Nanobody substitutions against a Cytophagales phosphoribosylpyrophosphate synthetase

A lysine on a target loop stands out at this site, offering a positive charge beside a largely hydrophobic patch. The target is phosphoribosylpyrophosphate synthetase from Cytophagales, possibly just one domain of it, and the binder is a 120-residue nanobody. Nothing here is measured: the structures are predictions, and every statement about binding is inferred from them.

Target sequence: MTMDTVLEIIKKLQDKGYHIDYNKSPNLKKLEKTPQLFKVDEIFRYEGLTDPEDETIVYAISSGINNQKGILVNGYGIYALPEVEEIINKLNAS

Starting nanobody: QVQLQESGGGLVQAGGSLRLSCAASGSISSTYTVGWYRQAPGKEREFVAGIYWFGVTEYADSVKGRFTISRDNDTVYLQMNSLKPEDTAVYYCAAERYSLTFDEDYFDYWGQGTQVTVSS

Predicted starting complex, target first:
Amino acid sequence: MTMDTVLEIIKKLQDKGYHIDYNKSPNLKKLEKTPQLFKVDEIFRYEGLTDPEDETIVYAISSGINNQKGILVNGYGIYALPEVEEIINKLNAS
Amino acid sequence: QVQLQESGGGLVQAGGSLRLSCAASGSISSTYTVGWYRQAPGKEREFVAGIYWFGVTEYADSVKGRFTISRDNDTVYLQMNSLKPEDTAVYYCAAERYSLTFDEDYFDYWGQGTQVTVSS
């Protein structure tokens, strides 16, 4: 049986209550401006079928102060978002 | 701020092929999730095929193996092969930045539609 796909991972997270789309403004701005209010609960990496060095990364993110949970995705190649990596670094720099 | 225009529809015999295009006047760069939907007379609009902003594709069961979605810069294509009369509908493209779903209620930008008619 093959591993979960990126879509299966996203669906599972949504079923666990991770409903916020953190890639969208203004949600992304909240992570950028107040990273100390959030944490990364889980990280999932999915390699592309055409190039195993390419990864889509899915982050499960929660806020401890308002019980909100959501998903942040970073792609590869033309889909890569450098600001997402910066934001994740800020969340991890505790 | 994004205007979408579908093209490539028409009349085709069953078993034939058509290629639909969805072009944008603004940027629907790699940050947009783009979906194709269709609506036959007297029926609800239904999802056909889509490509997420991170490059993963999804297809309705009724078109898997026959339809292929692809993206080239700001243009999204739907290659429709082995067409059947039940594929007859108006086809719409829609776009939403960073969407993680193809639920049509989440899409703000829609084209005007292109008619596809498949005769037996």

Numbering runs sequentially along each chain and follows no antibody scheme. The lysine, target Lys24, forms a salt bridge with Glu96 in the binder's CDR3. CDR2 covers the target's helical Val6, Leu7 and Ile10 and its strand residue Val73, while CDR1 meets the target loop carrying Ile78 and Tyr79. Each variant is built on and compared with the incumbent, the best design so far.

Variant 1. G55Y+R97N changes Gly55 in CDR2, which grazes target Tyr79, and Arg97 in CDR3, which grazes target Lys24. The variant scores level with the incumbent and is set aside. Tyr55 only brushes target Pro52, Asn97 makes a backbone hydrogen bond to Lys24, and binder Glu58 settles against target Leu7. Binder Ser30, however, loses its hold on target Ile78 and Tyr79, so gains and losses may cancel.

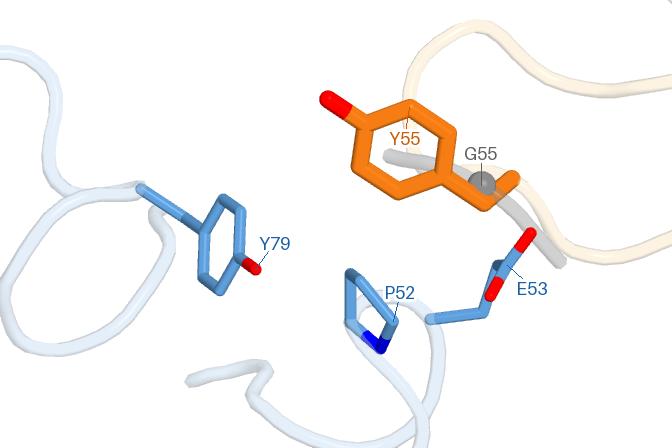
G55Y near target Pro52, Glu53 and Tyr79, with the old residue in gray, the new side chain in orange and target residues in blue. The close-ups each come from a single predicted structure, whose polar contacts are dashed; the description keeps to bonds found in a majority of the models.

Variant 2. Y98R replaces the CDR3 tyrosine that lies against target Asn23, Lys24 and Leu81. It is predicted to bind worse, and no reliable pose emerges. Arginine removes the ring and brings a positive charge near Lys24, either of which could be costly.

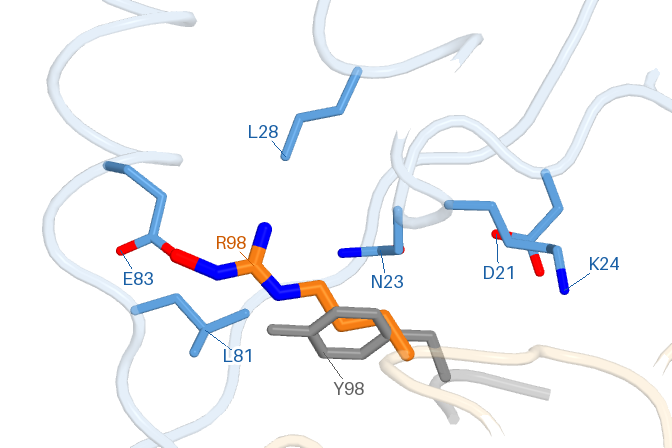
Y98R with target Asn23, Lys24, Leu81 and Glu83.

Variant 3. Y98S puts a small polar residue in place of the same ring beside target Asn23, Lys24 and Leu81. The predicted effect is negative, with the binder's placement uncertain. Serine has a hydroxyl too, but probably cannot cover the surface that tyrosine does.

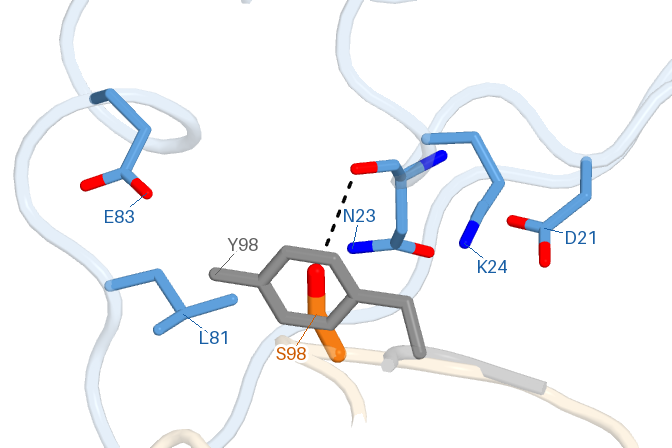
Y98S among target Asp21, Asn23, Lys24 and Leu81.

Variant 4. R97W exchanges the CDR3 arginine at the fringe of target Lys24 for a large aromatic residue. This scores below the incumbent. No dependable complex is modelled, so contacts cannot explain the result, though the rigid indole may be hard to accommodate here.

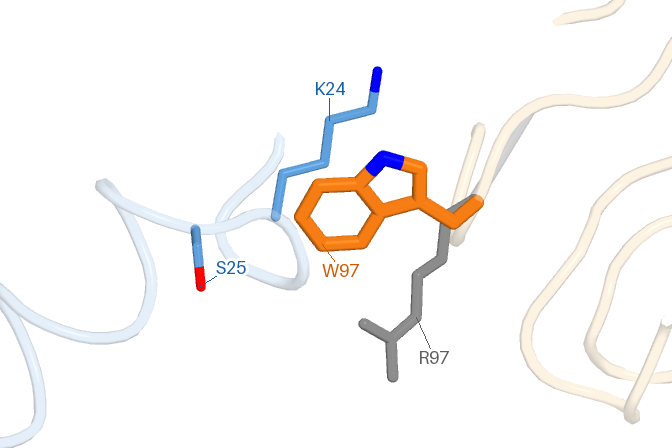
R97W laid onto the earlier design's pose, near target Lys24 and Ser25.

Variant 5. F54W enlarges the CDR2 ring that nestles among target Val6, Leu7, Ile10 and Val73. The substitution is predicted to destabilize the complex, and the pose becomes uncertain. These aliphatic side chains plausibly form a hollow that fits phenylalanine more closely than tryptophan.

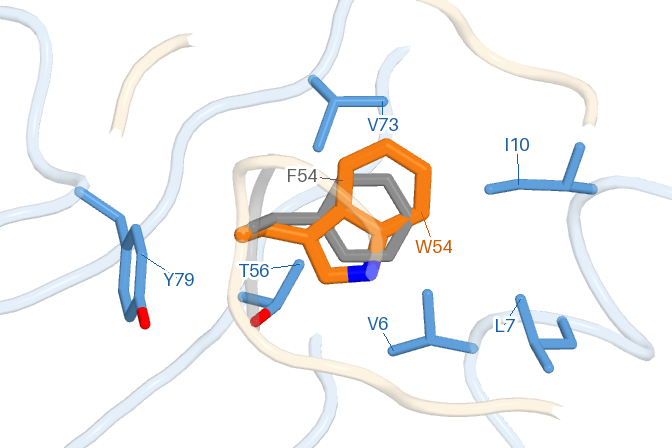
F54W superimposed on the earlier design's pose, with target Val6, Leu7, Ile10 and Val73.

Variant 6. W53F+G55D alters CDR2 at Trp53, which rests on target Asn23, Val73 and Leu81, and at Gly55, near target Tyr79. Predicted binding is essentially unchanged, and the incumbent stays. The binder shifts, leaving Phe53 against target Val6 and Val73 and Asp55 without a lasting partner. Binder Ser30 trades target Ile78 and Tyr79 for a backbone hydrogen bond to target Glu53. In CDR3, Arg97 reaches target Leu81 and Tyr98 reaches Val73, while binder Tyr52 leaves Leu7. The rearrangement cannot be assigned to either substitution alone.

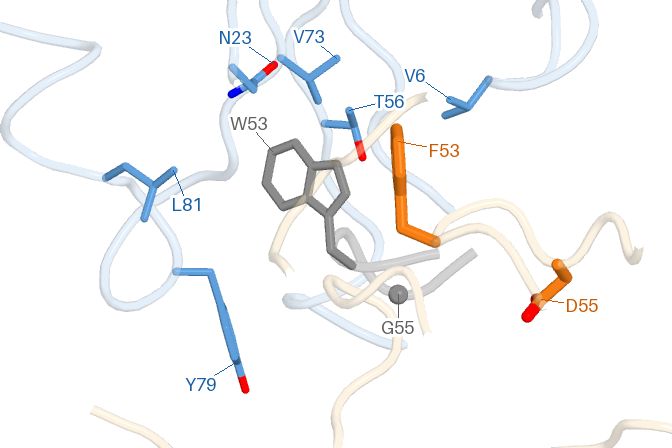
W53F+G55D with target Val6, Asn23, Val73, Tyr79 and Leu81.

Variant 7. Y52N removes the CDR2 ring that leans on target Leu7. The variant is predicted to bind worse and lacks a trustworthy pose. A short polar amide is probably poor cover for a leucine on the helix surface.

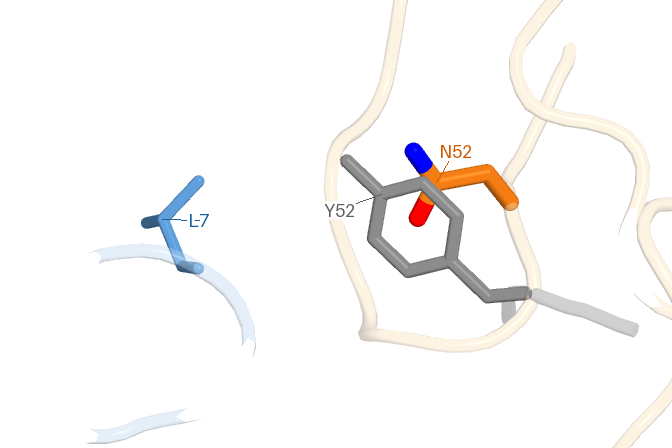
Y52N beside target Leu7.

Variant 8. Y98N offers an amide where the tyrosine meets target Asn23, Lys24 and Leu81. It scores below the incumbent, and the binder is not placed with any certainty. Asparagine could in principle hydrogen bond to the target loop, but, as with arginine and serine, polarity seems no substitute for the ring.

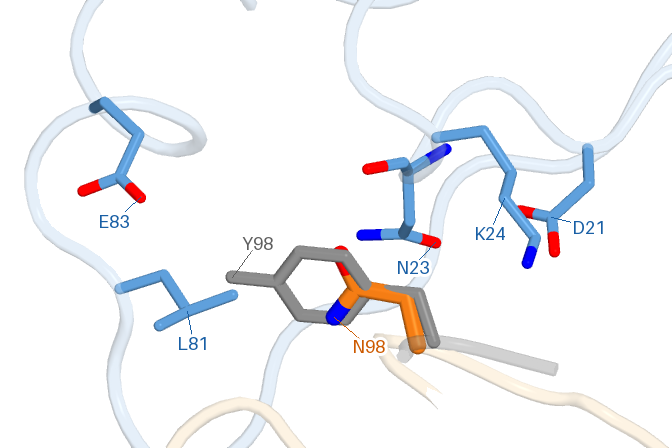
Y98N near target Asp21, Asn23, Lys24 and Leu81.

Variant 9. S30T adds a methyl group to the CDR1 serine that hydrogen bonds to the backbone of target Ile78 and touches Tyr79. The predicted effect is positive, and this variant becomes the incumbent. Thr30 keeps both interactions and also presses against Ile78. The likely benefit is extra nonpolar contact with the hydroxyl still in place.

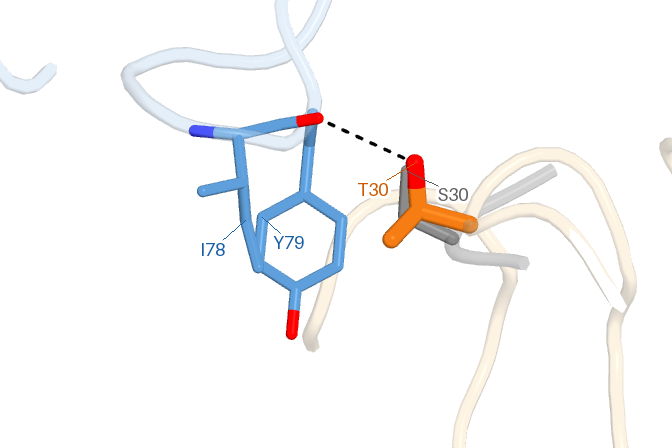
S30T with target Ile78 and Tyr79.

Variant 10. R97E+Y98F reverses the charge of Arg97, at the edge of target Lys24, and strips the hydroxyl from Tyr98, which contacts target Asn23, Lys24 and Leu81. The pair is predicted to bind far better, and both substitutions are carried forward. Glu97 still only skims Lys24 and Phe98 has the same partners as tyrosine, so the contacts do not explain the gain. An acid may suit the nearby lysine, and a ring without a hydroxyl may be easier to bury, but neither substitution is tested alone.

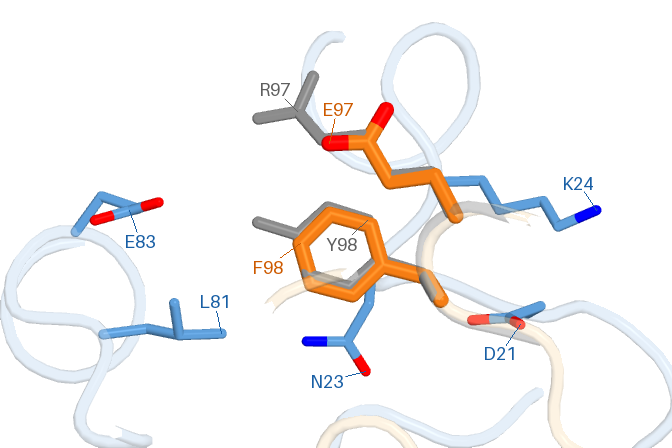
R97E+Y98F with target Asp21, Asn23, Lys24, Leu81 and Glu83.

Variant 11. W53I+G55S replaces the tryptophan lying over target Asn23, Val73 and Leu81 and the glycine close to target Tyr79. It scores far below the incumbent, with no credible pose. Branched isoleucine may fit badly, or the CDR2 loop may miss glycine's flexibility, although the earlier variants that replace Gly55 hold level. The two effects cannot be separated.

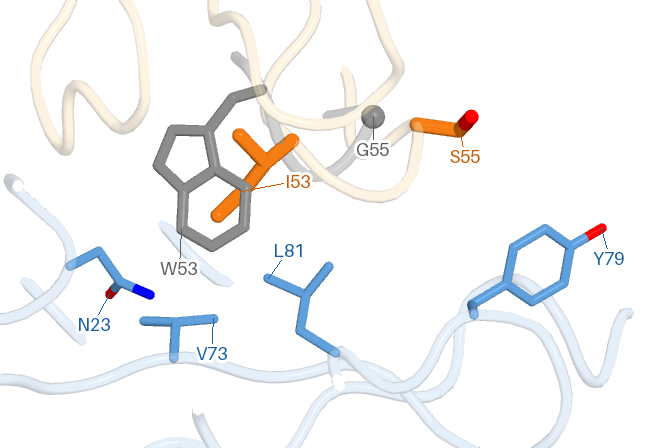
W53I+G55S near target Asn23, Val73, Tyr79 and Leu81.

Variant 12. F54W returns on the current incumbent, where Phe54 still contacts target Val6, Leu7, Ile10 and Val73. Again it is predicted to destabilize the complex. This time a pose is available, with Trp54 keeping the helix contacts but losing Val73. The larger ring apparently cannot sit against helix and strand together.

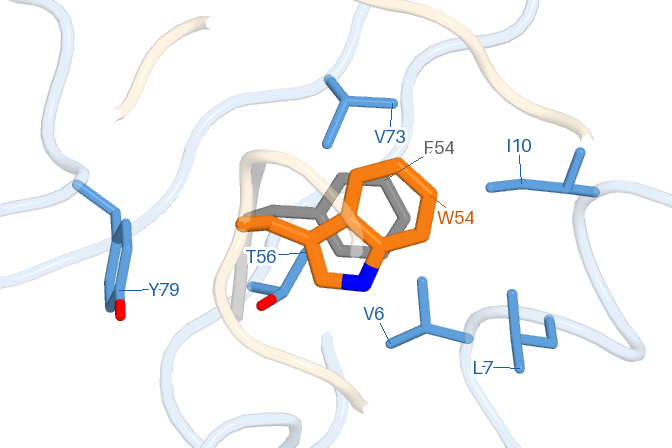
F54W among target Val6, Leu7, Ile10, Thr56 and Val73.

Variant 13. T31I+E58D changes Thr31 in CDR1 and Glu58 in CDR2, which lightly touch target Leu81 and Leu7, respectively. The predicted effect is neutral, and neither is kept. Neither new side chain holds a stable contact with the target, suggesting that the original glancing contacts contribute little.

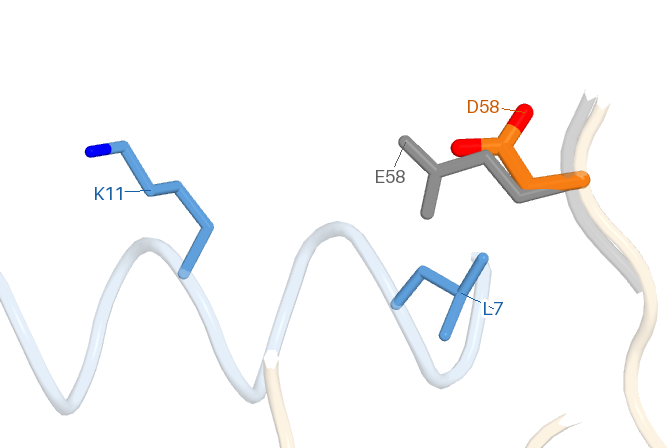
E58D near target Leu7 and Lys11.

Variant 14. W53S cuts away the large CDR2 ring covering target Asn23, Val73 and Leu81. The variant is predicted to bind better and takes over as incumbent. Ser53 merely brushes target Tyr79, but neighbouring Phe54 now reaches target Thr56. Tryptophan may have been crowding the interface, so that removing it lets Phe54 seat more fully.

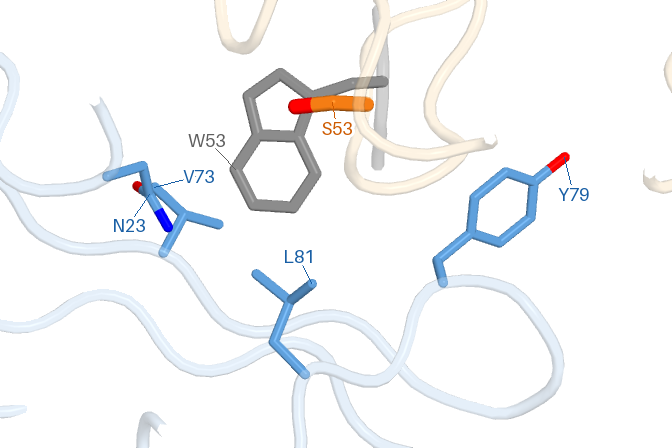
W53S with target Asn23, Val73, Tyr79 and Leu81.

Variant 15. F98A reduces the CDR3 ring against target Asn23, Lys24 and Leu81 to a methyl group. The predicted effect is negative. Ala98 retains Asn23 and Lys24 but falls short of Leu81, and binder Phe54 loses target Thr56. A new hydrogen bond from binder Glu97 to target Ser25 apparently does not make up for the lost packing.

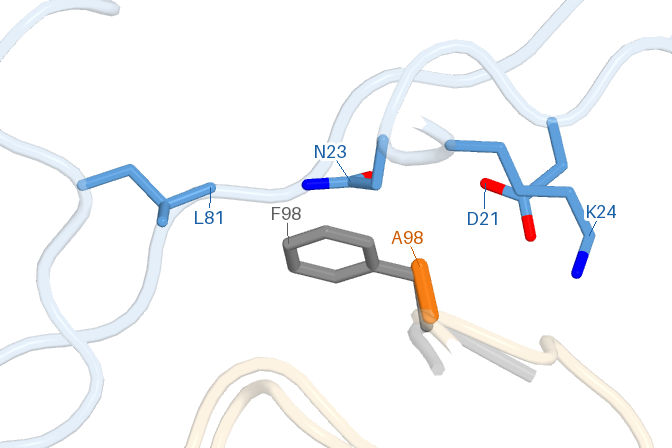
F98A beside target Asp21, Asn23, Lys24 and Leu81.

Variant 16. F98L places a branched aliphatic side chain where the ring meets target Asn23, Lys24 and Leu81. It is predicted to bind far worse, and no convincing pose is found. Hydrophobicity alone seems insufficient. Leucine's larger penalty compared with alanine suggests that shape matters, with a flat ring fitting where a branch does not.

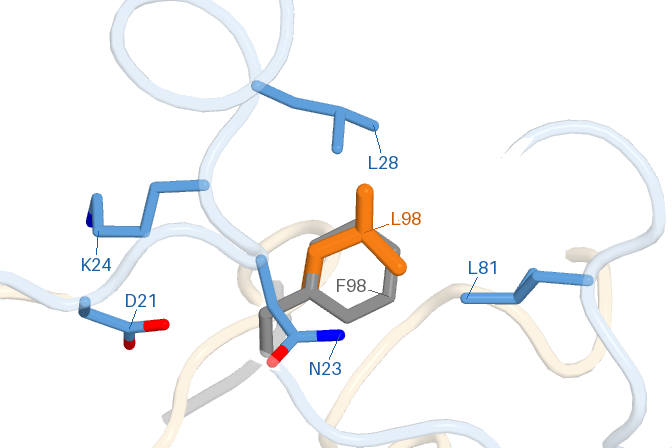
F98L with target Asn23, Lys24, Leu28 and Leu81.

Variant 17. S53F puts a ring back in CDR2, where Ser53 has only a faint contact with target Tyr79. The substitution is predicted to stabilize the complex and is kept. Phe53 recovers target Asn23, Val73 and Leu81, and Phe54 stays on target Thr56, although binder Leu100 gives up a contact with target Ile10. Phenylalanine plausibly fills the space without tryptophan's crowding. Its neutral showing in variant 6 comes with G55D and a different background.

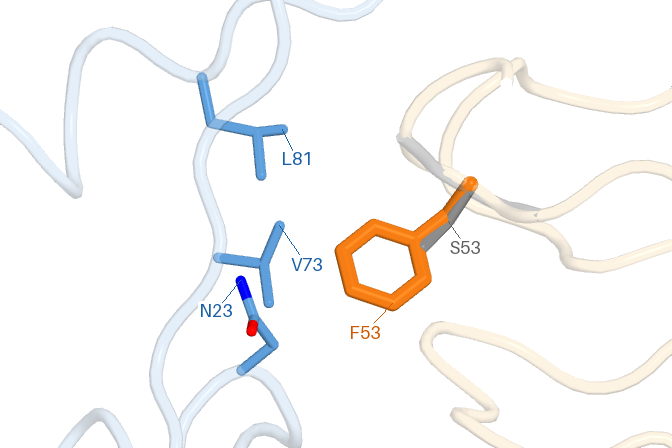
S53F against target Asn23, Val73 and Leu81.

The best design overall is variant 17, carrying S30T+W53F+R97E+Y98F relative to the start. It is predicted to bind far better than the starting nanobody, and its interface is modelled with confidence.

Final nanobody: QVQLQESGGGLVQAGGSLRLSCAASGSISTTYTVGWYRQAPGKEREFVAGIYFFGVTEYADSVKGRFTISRDNDTVYLQMNSLKPEDTAVYYCAAEEFSLTFDEDYFDYWGQGTQVTVSS

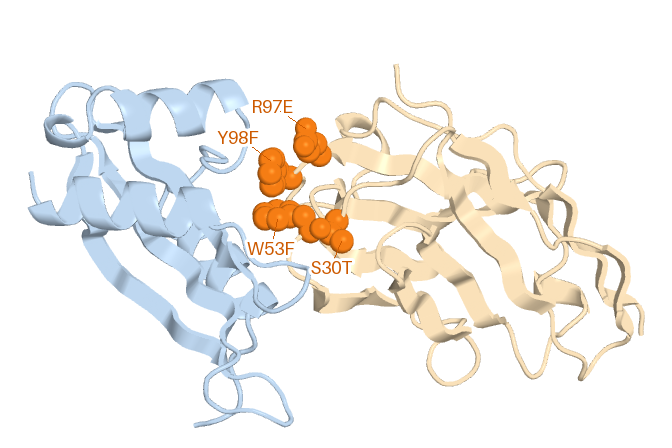
The final complex, with the target in pale blue, the binder in pale orange and side chains that differ from the start as orange spheres.

For this target, the predictions favor moderately sized aromatic rings at the centre of the interface. Binder Phe54 bridges target Val6, Leu7, Ile10, Thr56 and Val73, with Phe53 alongside on target Asn23, Val73 and Leu81. Binder position 98 prefers a flat ring against target Asn23, Lys24 and Leu81, and Tyr52 is worth keeping over target Leu7. At the rim, they favor threonine at binder position 30, which both hydrogen bonds to target Ile78 and packs against it.

Near target Lys24, the best model retains the Glu96 salt bridge and adds Glu97, whose benefit is seen only together with Phe98. Binder Val56 on target Leu7, Leu100 on target Asp21 and Ile71, and framework Arg71 on target Tyr79 also make contact but are never varied. The predictions argue against tryptophan at binder positions 53, 54 and 97, asparagine at 52, and small, charged, amide or branched aliphatic replacements for the ring at 98.